How can a small protein grip a surface where greasy side chains lie among charged and polar ones? This site on a helix-turn-helix DNA binding domain protein mixes leucines, a tyrosine and a tryptophan with arginines, lysines and glutamines. A partner has to cover the nonpolar parts while compensating any polar group that it pulls away from water.

Target sequence: MKPISTATLKKRREREGYSQRQLALLCKCTQAAISALECGTMTQCSEDLANQIAKWLRRDVDELFIRNEDSRVARMTNAAGSKRQPVAA

Starting minibinder, 66 residues: DDDDEFDEAEMIIVETIEYYFDAYRENGSKKSLKIIIKLAREAFRQGNPEFRQIIFKLLEDFLENQ

Folding the sequences together gives this model.
Amino acid sequence: MKPISTATLKKRREREGYSQRQLALLCKCTQAAISALECGTMTQCSEDLANQIAKWLRRDVDELFIRNEDSRVARMTNAAGSKRQPVAA
Amino acid sequence: DDDDEFDEAEMIIVETIEYYFDAYRENGSKKSLKIIIKLAREAFRQGNPEFRQIIFKLLEDFLENQ
């Protein structure tokens, strides 16, 4: 699974009051994995990890992550909505 | 920061608490509950505030998912 927005993931963790190492312990992963997801150096994680992160951040997994099956949808999006510029405002 | 991970003892406490949660869910053993309480009390005595928050959240999650 892939984070929808790395900034949203980080802000959600901070709002719940967890450090990266606290969230990592709850999700049974390394602090480095949380950091990599939040900074974008890791763009994929297991569905199990995404579910654990969403559970402890009190969100549905679909609020924070895109499923890998969305590659089919992503191919359609590339065909219909191909862009060369970041969509960030 | 060199302290980016909890130490092995803290990780073992979490894993052991979760093990006894699963055991309690399987057979309803009150012995498992006593062990969980003892481990949580020990973790609160030895743990830093960040670790205490983790133990509290594990206990909350267990109670909500009974």

All structures and binding outcomes here are computed predictions, and none is measured.

In the starting model, the binder's third helix runs from target Arg21 and Gln22 past Leu25 and Leu26 to Lys55 and Trp56. Its first helix meets target Leu25 and Lys28, and its opening loop reaches target Arg21 and Gln31, among others. Every mutation is in the binder. Each variant is made from, and compared with, the working design, meaning the best one so far.

Q: Is any binding penalty predicted from p.Glu50Asp?

A: Yes, a penalty is predicted. Binder Glu50, in the third helix, forms a salt bridge with target Arg21, rests against target Gln22 and hydrogen-bonds to it through the backbone. Aspartate keeps the charge but is one methylene shorter, so it may struggle to reach the arginine. The variant cannot be placed reliably on the target, leaving that explanation tentative. Glu50 stays.

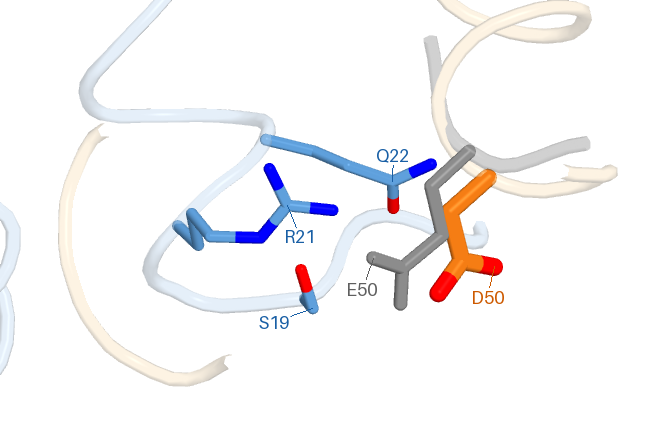
The p.Glu50Asp site, with the old side chain in gray, the new one in orange, and target Ser19, Arg21 and Gln22 in blue. In every panel, a dashed line is a polar contact in that particular model; a bond that most other predictions lack is treated as absent in the text.

Q: Does p.Phe51Ala reduce predicted binding to the target?

A: Yes, it reduces predicted binding sharply. Binder Phe51, also in the third helix, lies against target Leu25, and with alanine no dependable bound arrangement emerges. Removing the ring probably uncovers part of that leucine and could also loosen the binder's own packing. Phe51 is retained.

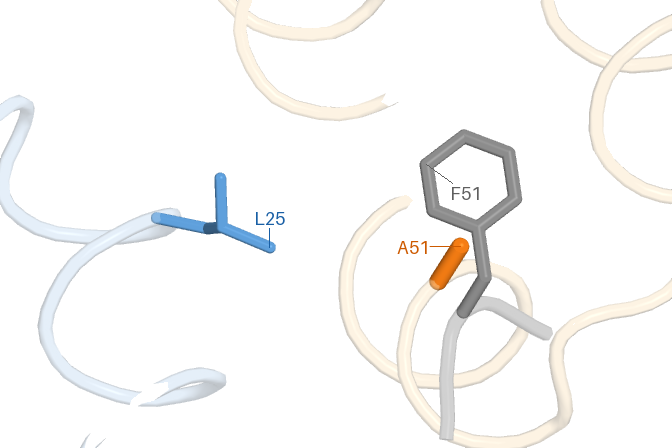
Binder p.Phe51Ala beside target Leu25.

Q: Classify the p.Lys57Gln/p.Leu58Phe variant as affinity-enhancing, affinity-reducing or neutral in the model.

A: Strongly affinity-reducing, as modelled. In the working design's third helix, Lys57 leans on target Tyr18, while Leu58 fits against target Leu26 and Trp56. Glutamine shortens the first side chain and removes its charge, and phenylalanine adds rigid bulk to the second. Either could spoil the fit, but the variant's placement is uncertain and the effects cannot be separated. Neither mutation is kept.

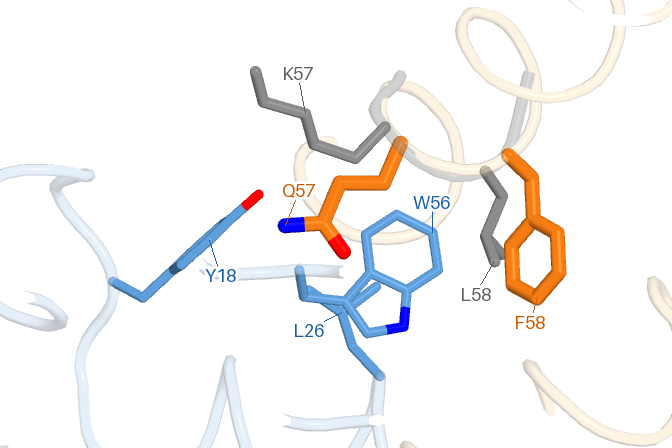
The p.Lys57Gln/p.Leu58Phe variant laid onto the earlier design's pose, with target Tyr18, Leu26 and Trp56.

Q: In which direction does p.Glu50Asp/p.Leu58Trp push predicted binding?

A: Steeply downward, so the working design stands. No trustworthy complex shows what becomes of the bridge to target Arg21 or the packing against target Leu26 and Trp56. Aspartate alone does less harm than this pair, which suggests that tryptophan adds a cost, perhaps by being too large for the space binder Leu58 fills.

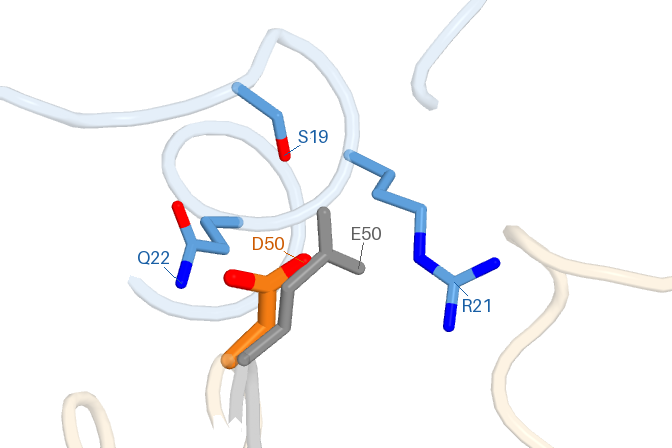
The p.Glu50Asp site with target Ser19, Arg21 and Gln22, the variant overlaid on the earlier design's pose.

Q: Does the model assign any binding penalty to p.Phe6Glu/p.Glu50Leu?

A: Yes, a large predicted penalty. Phe6, in the binder's opening loop, covers target Arg21, Gln22 and Leu25. The variant puts a charge in place of that ring and a hydrocarbon in place of the acid that pairs with target Arg21. Both look like chemical mismatches, though without a credible pose or separate tests neither can take the blame. Both are discarded.

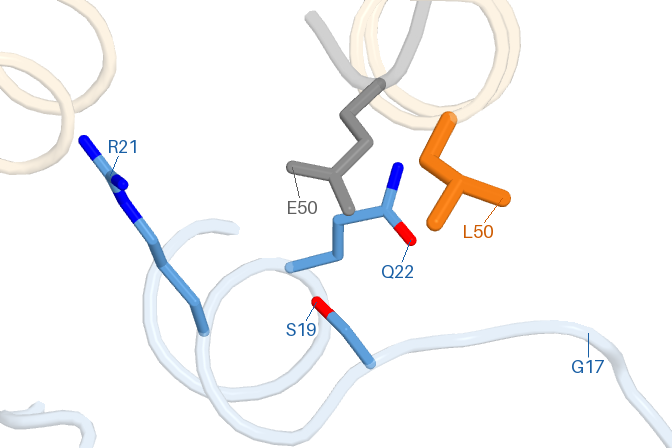
Binder p.Glu50Leu among target Gly17, Ser19, Arg21 and Gln22.

Q: Is p.Glu60Arg expected to reduce binding?

A: Yes, a reduction is expected. Binder Glu60, in the third helix, has no consistent target partner at this stage, and the variant has no reliable pose, so contacts do not explain the result. One possibility is that turning an acid into a base suits this arginine- and lysine-rich site poorly. Glu60 remains.

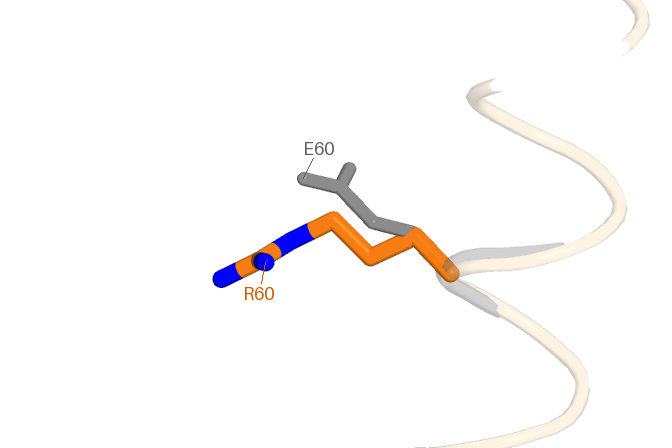
The p.Glu60Arg variant laid onto the earlier design's pose, with no target residue near enough to draw.

Q: Is p.Met11Val best classed as enhancing, reducing or neutral for predicted affinity?

A: Affinity-enhancing, by prediction. Met11, in the binder's first helix, only grazes target Leu25, whereas valine settles against it. A compact, branched side chain may present a firmer surface than flexible methionine. Elsewhere, binder Glu60 gains a salt bridge with target Arg58, which may also contribute. Val11 enters the working design.

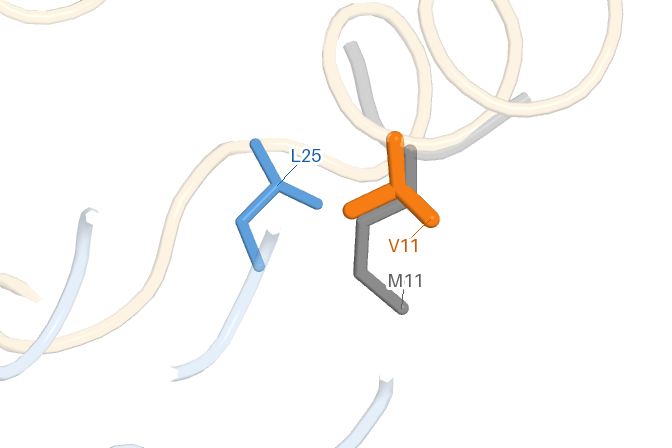
Binder p.Met11Val next to target Leu25.

Q: Which way does p.Glu5Pro move computed binding?

A: Downward in the computation. Glu5, in the binder's loop, lies against target Thr30 and Gln31 and hydrogen-bonds to the latter's backbone. Proline gives up these contacts for a faint touch on target Arg21. Its ring restricts the backbone and removes the amide hydrogen, which may keep the loop from fitting here. Glu5 stays.

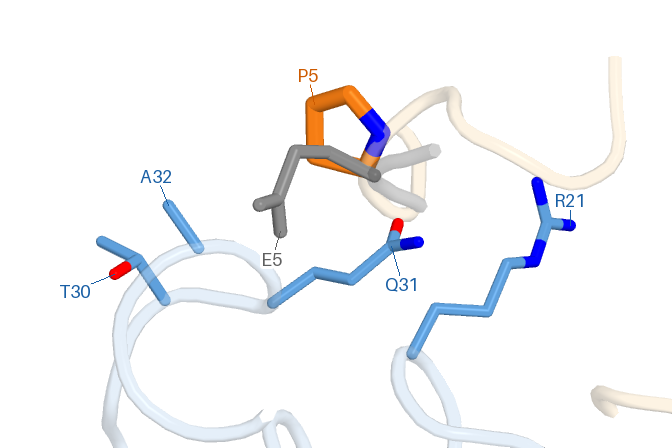
Binder p.Glu5Pro with target Arg21, Thr30, Gln31 and Ala32.

Q: Any predicted binding penalty from p.Gln53Thr?

A: None to speak of, and no predicted bonus either. Gln53, in the binder's third helix, hydrogen-bonds to target Gln22, which the shorter threonine scarcely reaches. That bond seems to be worth little, perhaps because water can satisfy the same groups. The working design is unchanged.

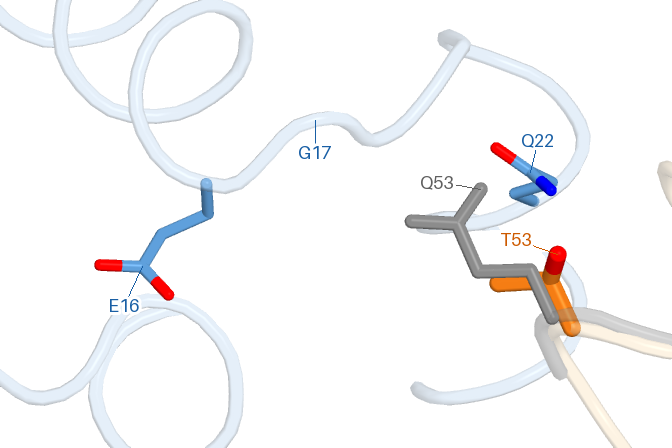
Binder p.Gln53Thr near target Glu16, Gly17 and Gln22.

Q: Does p.Gln53Phe reduce modelled binding?

A: No, it increases modelled binding. Binder position 53 trades its hydrogen bond to target Gln22 for packing against target Tyr18. Bringing two aromatic side chains together buries nonpolar surface, plausibly a better return than the polar contact gives. Phe53 is carried forward with Val11.

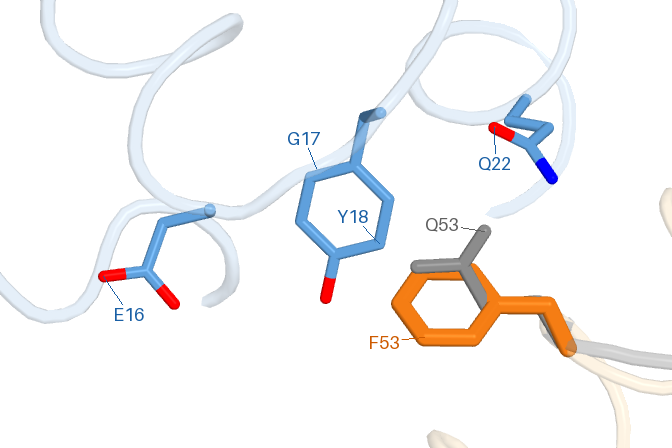
Binder p.Gln53Phe with target Glu16, Gly17, Tyr18 and Gln22.

Q: Classify the predicted effect of p.Phe6Leu as affinity-enhancing, affinity-reducing or neutral.

A: Affinity-reducing, by a wide predicted margin. In the binder's loop, leucine still meets target Arg21 and Leu25 but exchanges Gln22 for Ala24. Binder Glu5 loses its hydrogen bond to the target Gln31 backbone. Binder Glu50 loses two contacts it has in the working design, a hydrogen bond to target Ser19 and packing against target Arg21.

A new salt bridge from binder Glu10 to target Arg21 and new contact between binder Ile54 and target Tyr18 evidently fail to compensate. The broad ring may help position its neighbours, and Phe6 is kept.

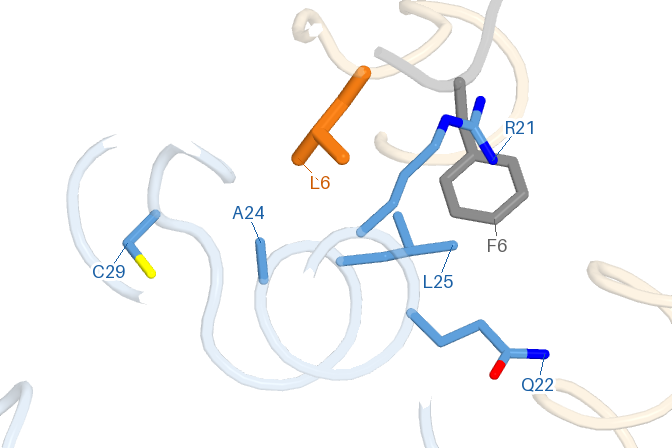
Binder p.Phe6Leu among target Arg21, Gln22, Ala24, Leu25 and Cys29.

Q: In which direction does p.Val11Leu/p.Phe53Tyr push expected binding?

A: Downward, the model predicts. Binder Leu11 contacts target Leu25, as valine does. Binder Tyr53 keeps the contact with target Tyr18, lies against Gly17 and adds a hydrogen bond to the target Glu16 backbone. These contacts do not account for the decline. Leucine's extra bulk or the cost of stripping water from the tyrosine hydroxyl could matter, but neither is isolated. Val11 and Phe53 remain.

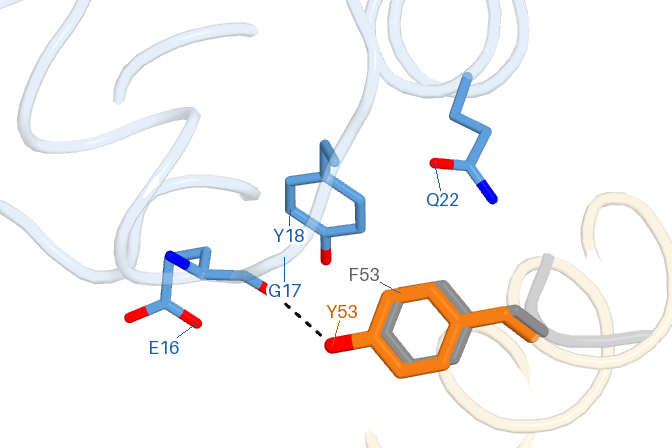
Binder p.Phe53Tyr beside target Glu16, Gly17, Tyr18 and Gln22.

Q: Is there a computed binding penalty from p.Asp3Gln?

A: No, computed binding is about the same. In the working design, loop residue Asp3 no longer holds its starting backbone hydrogen bond to target Arg21 steadily, and glutamine finds no lasting partner either. This side chain probably matters little to the interface. Asp3 is left in place.

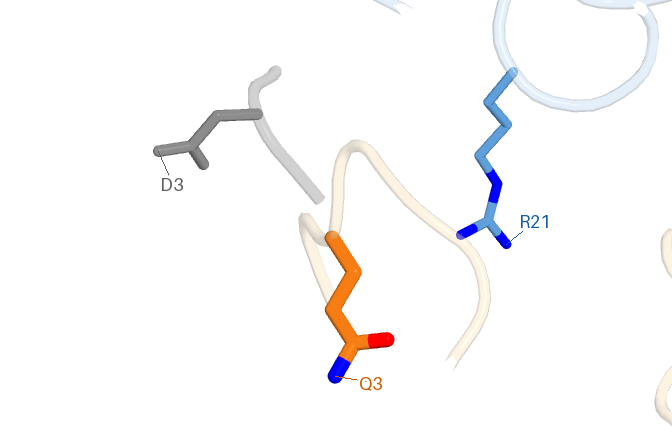
The p.Asp3Gln site near target Arg21, with the old binder laid onto the new pose.

Q: Does p.Glu50Gln reduce binding in the prediction?

A: Yes, predicted binding falls. Binder Gln50 keeps the backbone hydrogen bond to target Gln22 but loses the salt bridge with target Arg21, the hydrogen bond to target Ser19 and the accompanying packing. Glutamine is close to glutamate in size, so charge appears to matter, just as the aspartate result suggests that length does. Glu50 stays.

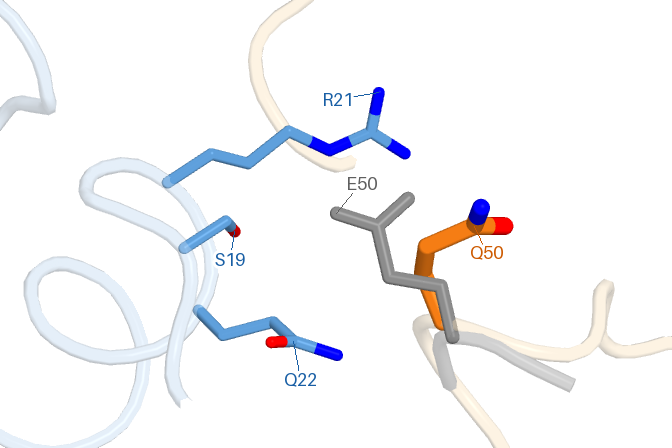
Binder p.Glu50Gln facing target Ser19, Arg21 and Gln22.

Q: Taken alone, is p.Glu50Leu modelled as affinity-enhancing, affinity-reducing or neutral?

A: Severely affinity-reducing in the model, and it is not adopted. Leucine's side chain can neither pair with target Arg21 nor hydrogen-bond to target Ser19, and the binder finds no convincing placement. It fares worse than aspartate or glutamine does, consistent with a spot that calls for polarity.

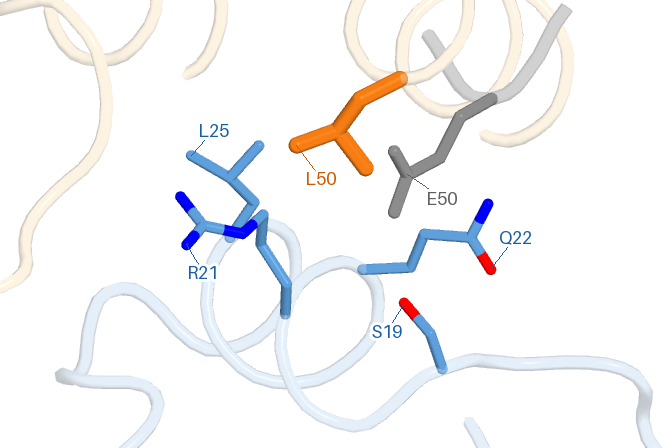
Binder p.Glu50Leu with target Ser19, Arg21, Gln22 and Leu25.

Q: Where does p.Glu15Arg/p.Ile54Val send predicted binding?

A: Predicted binding goes upward. Glu15, in the binder's first helix, has no regular target contact, whereas arginine hydrogen-bonds to the backbone of target Leu25 and lies along target Lys28. Its long side chain ends in donors well suited to a backbone carbonyl. In the third helix, Val54 touches target Gln22, Leu25 and Leu26 just as isoleucine does. The new contacts offer a plausible explanation, but the smaller valine may also fit better, so credit belongs to the pair. Both join the working design.

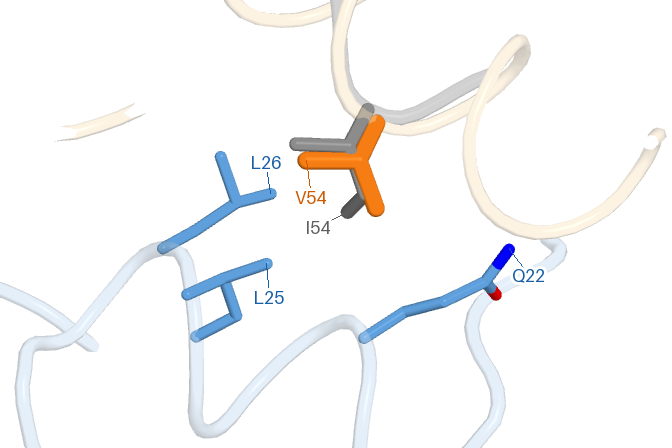
Binder p.Ile54Val against target Gln22, Leu25 and Leu26.

Q: Should any binding penalty be expected from p.Asp4Asn?

A: Essentially none is predicted, and no bonus either. Binder Asp4 rests against target Gln31, while asparagine only brushes target Arg21. Binder Asp3 also loses its backbone hydrogen bond to that arginine, a bond present again in the working design. These contacts near the chain's end seem to count for little, and the mutation is not kept.

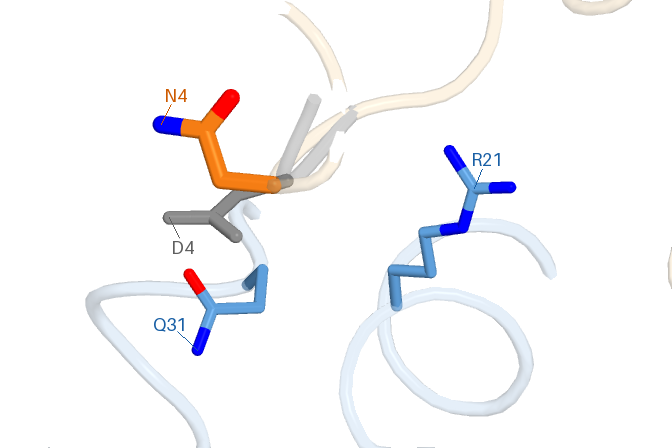
Binder p.Asp4Asn near target Arg21 and Gln31.

The best design overall carries p.Met11Val/p.Glu15Arg/p.Gln53Phe/p.Ile54Val. It is predicted to bind far better than the starting design, and its interface is modelled with confidence.

Final sequence: DDDDEFDEAEVIIVRTIEYYFDAYRENGSKKSLKIIIKLAREAFRQGNPEFRFVIFKLLEDFLENQ

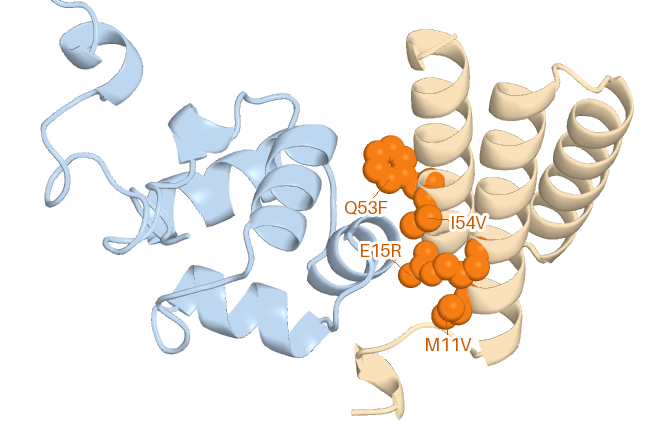
The whole final complex, with the target in pale blue, the binder in pale orange and the side chains that differ from the start as orange spheres.

The predictions favor a binder that surrounds target Leu25 and its neighbours with well-sized nonpolar groups: aromatic rings at binder positions 6 and 51, and compact valines at 11, 14 and 54, although valine at 14 is never varied and at 54 is tested only alongside Arg15. They also favor binder Phe53 against target Tyr18 and Leu58 against target Trp56.

Among polar contacts, the clearest predicted preference is for glutamate at binder position 50, with the length and charge to engage target Arg21 and Ser19. The best model also has binder Arg15 reaching the target backbone, and pairs binder Glu18 with target Lys28, binder Asp61 with target Lys55, and binder Glu60 and Glu64 with target Arg58. Most of these pairings are not tested individually.

The predictions argue against shrinking the binder's rings at 6 or 51, shortening or neutralizing Glu50, putting proline at 5 and reversing the charge at 60. Larger aromatics at 58, leucine at 11 and tyrosine at 53 are suspect too, though each appears only with a second mutation. What this target seems to reward is a close nonpolar fit, bordered by acids that can reach its basic side chains.